# Nanobody changes at the interface with a DUF6894 family protein

The target is a DUF6894 family protein from Methylobacterium.

Target sequence: MPLYFFNVHDNGPAAWDDIGSNLTCREDIESHAMRLIIAARSRHKTHGQIGVTTTVLVQYEDGGIALTAIDRPGRDVLFVWSADRQ

Starting nanobody, numbered sequentially along the chain: QVQLQESGGGLVQAGGSLRLSCTVSGRIPSDDAMGWFRQAAGKGREFVAAMSWGDGDTYHTDSVKGRFTISKDSAKNTMYLQMNSLKPEDTAVYYCAHLKFYRYGNRFVLRTNWGQGTQVTVSS

All structures and binding effects described here, however plausible, are computed and not measured.

## The CDR loops and their target contacts

The first candidate, Y59G, is predicted to impair binding severely. In the starting design, CDR2 residue Tyr59 lies against target Ile38 and Arg41. Glycine removes the whole ring, probably an important packing surface, and the nanobody can no longer be placed reliably. The starting design remains the current lead.

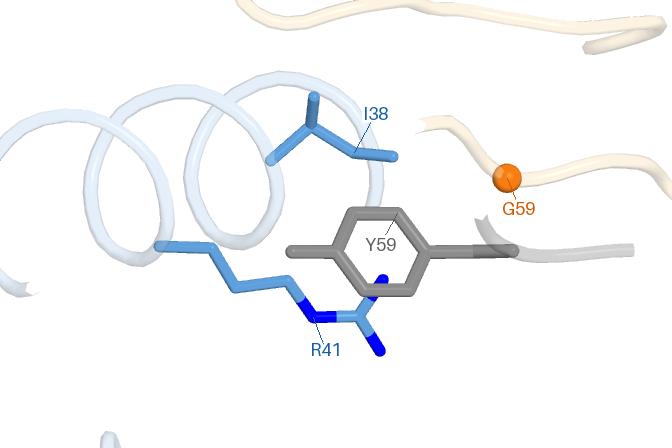
Y59G beside target Ile38 and Arg41, with the old side chain in gray, the new residue in orange and target residues in blue. Throughout, dashed lines are the polar contacts of just the one model drawn; the description keeps to bonds found in a majority of the models.

With D31Y in CDR1, the modelled interaction gets much weaker. Binder Asp31 forms a salt bridge with target Arg43, makes a backbone hydrogen bond to Ser42 and touches Thr46. The candidate has no dependable bound structure, so either the lost charge or the added bulk could be responsible.

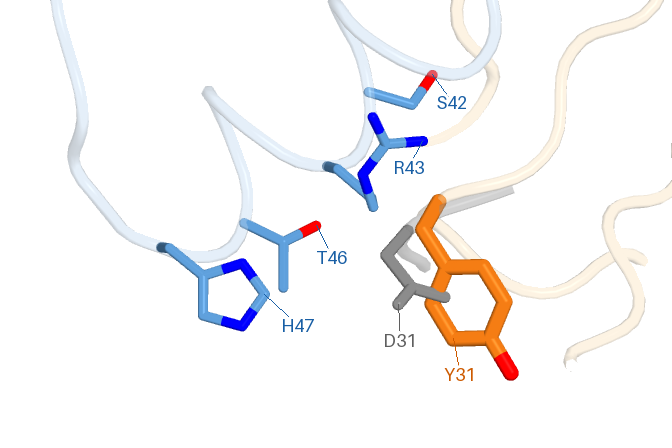
D31Y with target Ser42, Arg43, Thr46 and His47.

S52A in CDR2 is predicted to impair binding. Alanine touches target Ser42 as serine does, but lacks the hydroxyl, which suggests that polarity is useful here. Elsewhere, target Arg43 loses its salt bridge with binder Asp31 and lies near the like-charged binder Arg103.

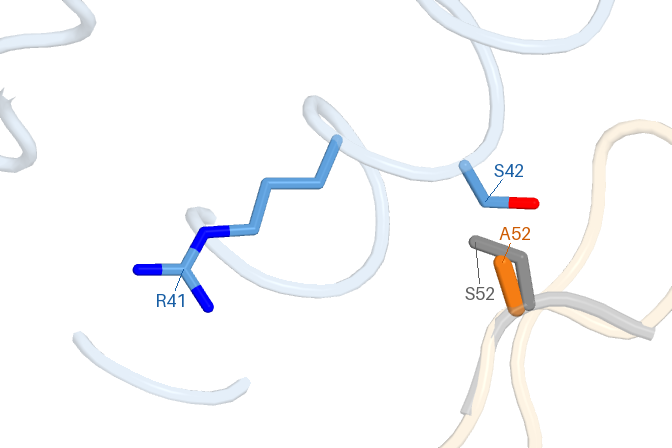
S52A with target Arg41 and Ser42.

In CDR3, R107W makes the modelled interaction far weaker. Binder Arg107 rests against target Asp18 and forms a salt bridge with it. Tryptophan cannot supply that charge pairing, which may be why no convincing complex emerges.

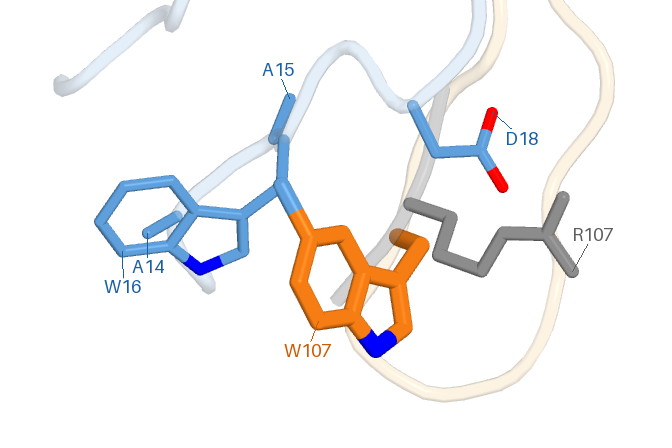
R107W with target Ala14, Ala15, Trp16 and Asp18.

G56D leaves predicted binding about the same. Neither glycine nor aspartate at this CDR2 position makes a lasting contact with the target. The salt bridge from binder Asp31 to target Arg43 disappears without evident cost, so it seems dispensable. The change is not kept.

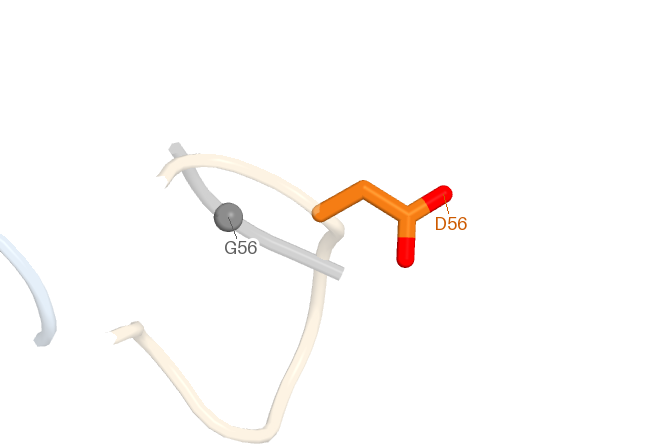
G56D, with the old binder laid onto the new pose and no target residue close enough to draw.

## CDR3 and the surface around target Ile38

The paired CDR3 changes N106D/L110Y are predicted to impair binding greatly. Binder Asn106 shares a backbone hydrogen bond with target Trp16, while binder Leu110 sits against His32, Arg35 and Leu36 on the target helix. The candidate's placement is uncertain. Tyrosine may crowd the helix, but its effect cannot be separated from that of the new negative charge.

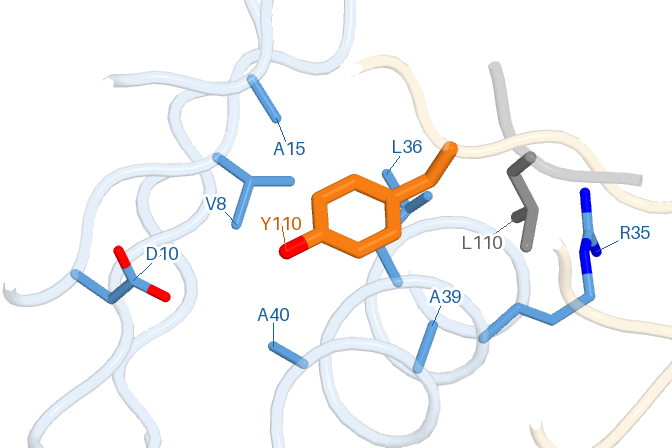
L110Y with nearby target residues, including Arg35, Leu36 and Ala39.

The modelled interaction gets stronger with F108Y, and this candidate becomes the current lead. CDR3 residue Phe108 nestles among target Phe6, Val8, Ala15, Trp16, Asp17 and Leu36. Tyrosine keeps most of that packing and adds a hydrogen bond to the backbone of target Phe6. The added hydroxyl is a likely source of the gain, although neighboring contacts also shift: binder Arg103, for example, now hydrogen-bonds to the backbone of target Ala14.

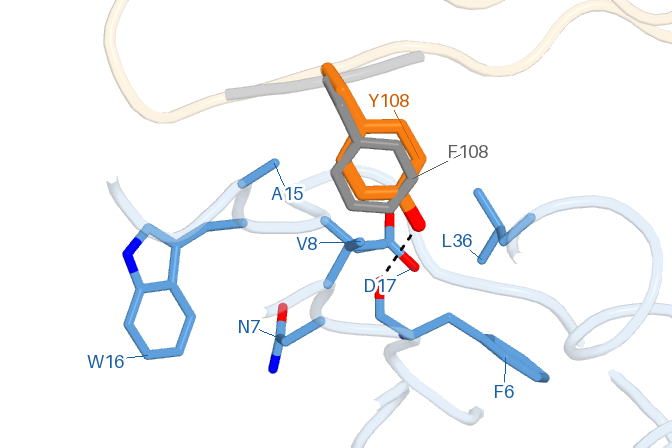
F108Y among target residues including Phe6, Val8, Trp16 and Leu36.

Added to this lead, L99W is predicted to impair binding sharply. CDR3 residue Leu99 contacts target Arg35 and Ile38, and with tryptophan there is no reliable binding arrangement. The larger ring may fit poorly among its present neighbors.

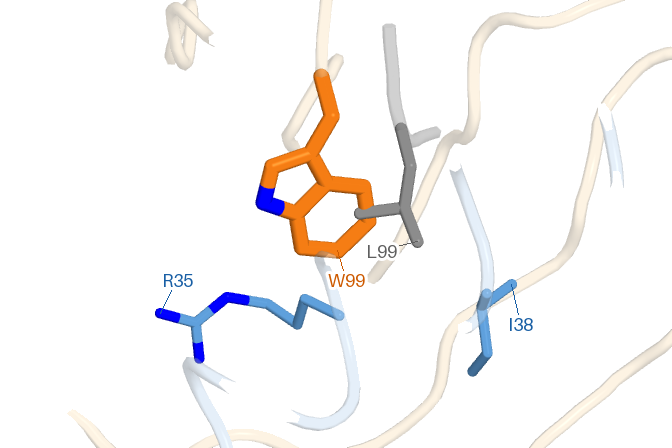
L99W with target Arg35 and Ile38.

A33I/Y108P gives a much weaker modelled interaction. In the current lead, CDR1 residue Ala33 touches target Ile38, and binder Tyr108 provides broad packing and its hydrogen bond to target Phe6. No trustworthy complex is obtained for the pair. Losing the aromatic ring to proline is a plausible cause, but this candidate isolates neither change.

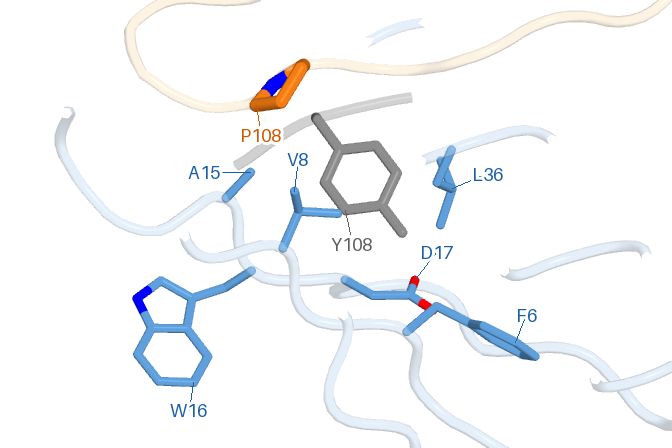
Y108P among target residues including Phe6, Val8, Trp16 and Leu36.

A50M, in CDR2, is predicted to impair binding severely. The methyl group of binder Ala50 already reaches target Ile38. Methionine probably needs more room than is available, and the nanobody's position becomes uncertain.

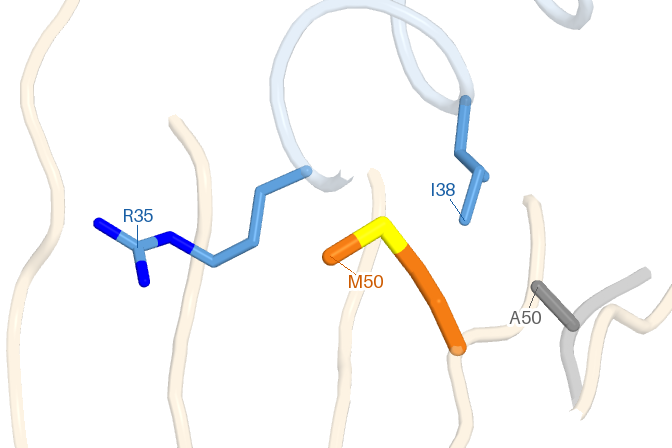
A50M with target Arg35 and Ile38.

Predicted binding is essentially unchanged by D57E, which is not carried forward. CDR2 residue Asp57 lies against target Lys45 and forms a salt bridge, whereas the longer glutamate only grazes it. A salt bridge gained between binder Arg103 and target Asp10 may compensate, or the original pairing may contribute little.

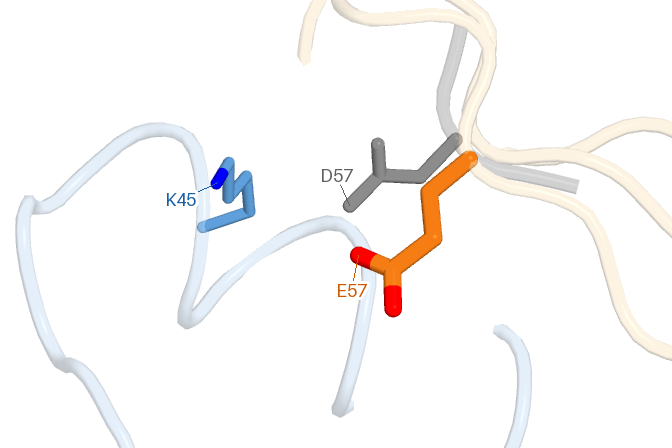
D57E with target Lys45.

A33I/L99W is predicted to improve binding, and both changes join F108Y in the current lead. Binder Ile33 keeps alanine's contact with target Ile38 and also reaches Ala39. Binder Trp99 retains leucine's packing against target Arg35 and Ile38 and adds a hydrogen bond to the Arg35 backbone. Framework residues Phe37 and Phe47 gain contacts with target Ser31, while CDR1 loses some with target Ser42 and Thr46.

Because L99W alone makes the modelled interaction far weaker in the same background, tryptophan appears to need Ile33, perhaps to seat its ring against the helix. What A33I would do alone is untested.

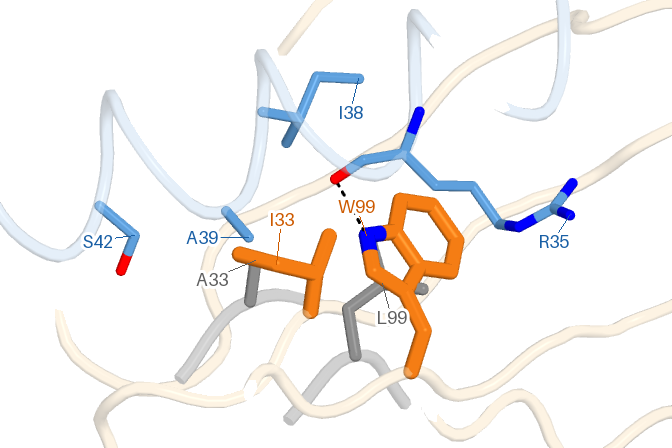
A33I/L99W with target Arg35, Ile38, Ala39 and Ser42.

## The CDR2 face and CDR3 position 108

With Y59S, the modelled interaction becomes far weaker than that of the current lead. Binder Tyr59 still covers target Ile38 and Arg41 in the lead, and the serine candidate has no well-defined placement. Together with the glycine result, this suggests that the site needs the ring's bulk, which a small polar side chain cannot replace.

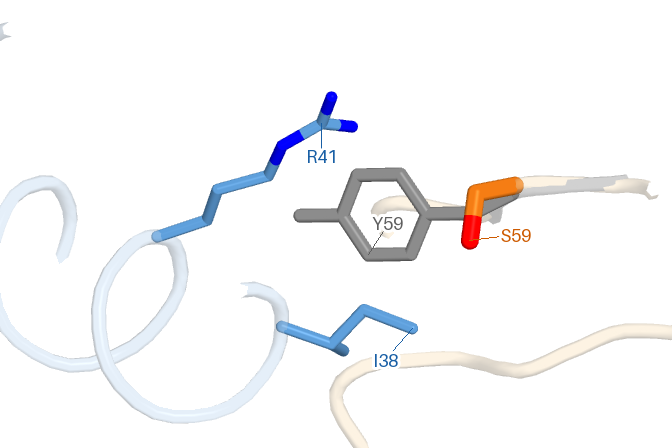
Y59S laid onto the earlier design's pose, with target Ile38 and Arg41.

D57P is predicted to impair binding heavily. It removes the aspartate that pairs with target Lys45 and leaves the bound structure unresolved. Since glutamate gives up the same salt bridge at little cost, the likelier problem is proline's restriction of the CDR2 backbone.

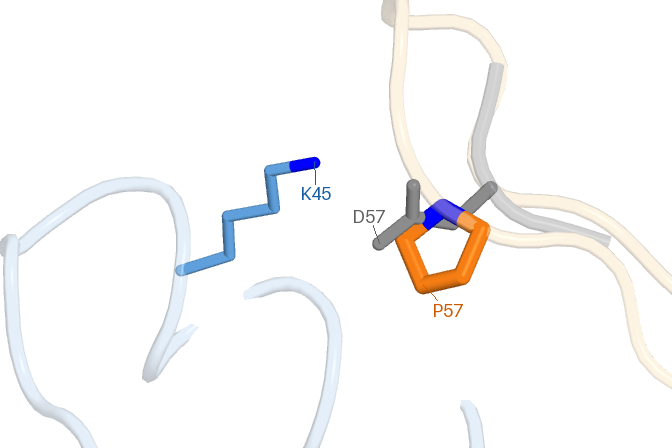
D57P laid onto the earlier design's pose, with target Lys45.

Y108W makes the modelled interaction much weaker. Binder Tyr108 hydrogen-bonds to the target Phe6 backbone and fits into a largely hydrophobic site, whereas tryptophan merely brushes target Trp16. The hydrogen bond from framework Gly44 to target Glu27 is also lost. The double ring is probably too large for the site.

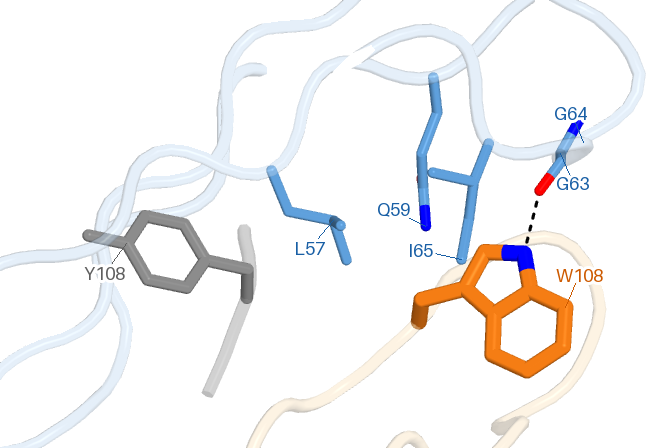
Y108W, with the old binder laid onto the new pose, near target residues including Leu57, Gln59 and Ile65.

S52N is predicted to improve binding and is adopted into the current lead. Binder Ser52 makes only glancing contact with target Ser42 in the preceding lead, while asparagine forms a hydrogen bond to it. That bond appears to outweigh lost packing between binder Ile33 and target Ala39, and between binder Asp55 and target Lys45. A preference for polarity here also fits the alanine result.

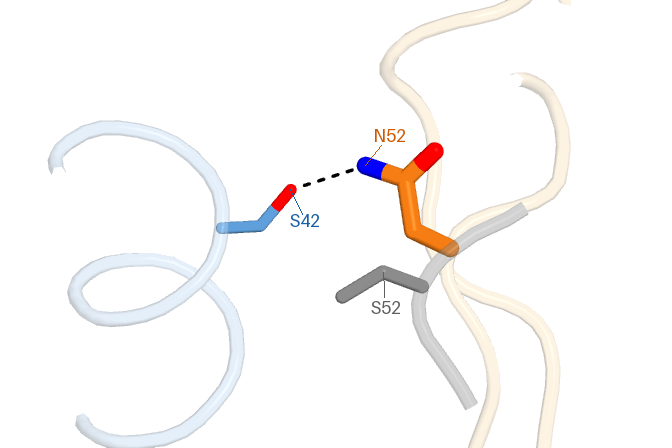
S52N with target Ser42.

The modelled interaction gets far weaker with A50I. Binder Ala50 sits directly against target Ile38, and the branched replacement yields no credible complex. As with methionine, the likely explanation is lack of space.

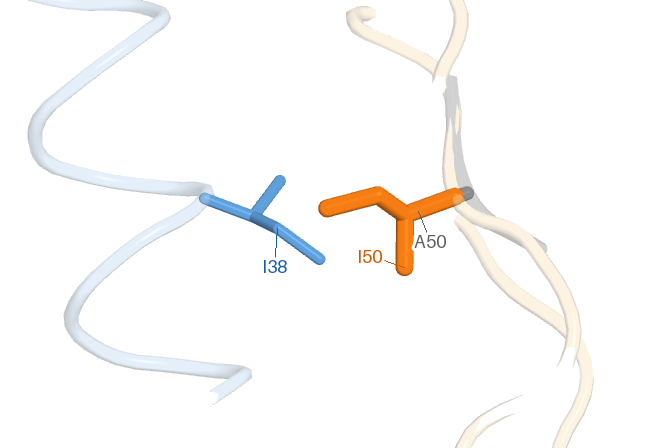
A50I laid onto the earlier design's pose, with target Ile38.

## The whole interface

The best design overall carries A33I/S52N/L99W/F108Y, and its modelled interaction is much stronger than that of the starting nanobody.

Final sequence: QVQLQESGGGLVQAGGSLRLSCTVSGRIPSDDIMGWFRQAAGKGREFVAAMNWGDGDTYHTDSVKGRFTISKDSAKNTMYLQMNSLKPEDTAVYYCAHWKFYRYGNRYVLRTNWGQGTQVTVSS

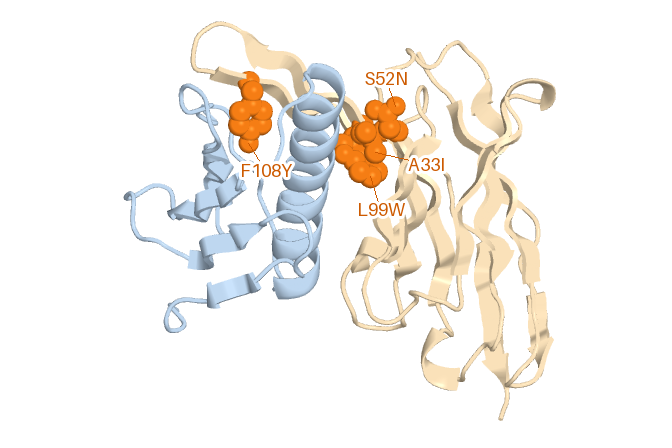
The final complex, with the target in pale blue, the binder in pale orange and the side chains that differ from the start as orange spheres.

The predictions favor a binder that covers the target helix around Arg35 and Ile38 with closely matched side chains: Ile33 together with Trp99, an aromatic Tyr59 and a small Ala50. Further along that helix, they favor a polar residue at binder position 52 that can reach target Ser42, as asparagine does.

In CDR3, they favor tyrosine at position 108, where it fills the site between target Phe6, Val8, Trp16 and Leu36 and hydrogen-bonds to the backbone. Beside it, a positive Arg107 suits target Asp18.

The changes predicted to be best avoided are larger side chains at binder position 50, small ones at 59, tryptophan at 107 or 108, tyrosine at 31, proline at 57, and Trp99 without Ile33. N106D/L110Y and A33I/Y108P are disfavored as pairs. Aspartate at binder position 56 and glutamate at 57 are tolerated but bring no predicted gain.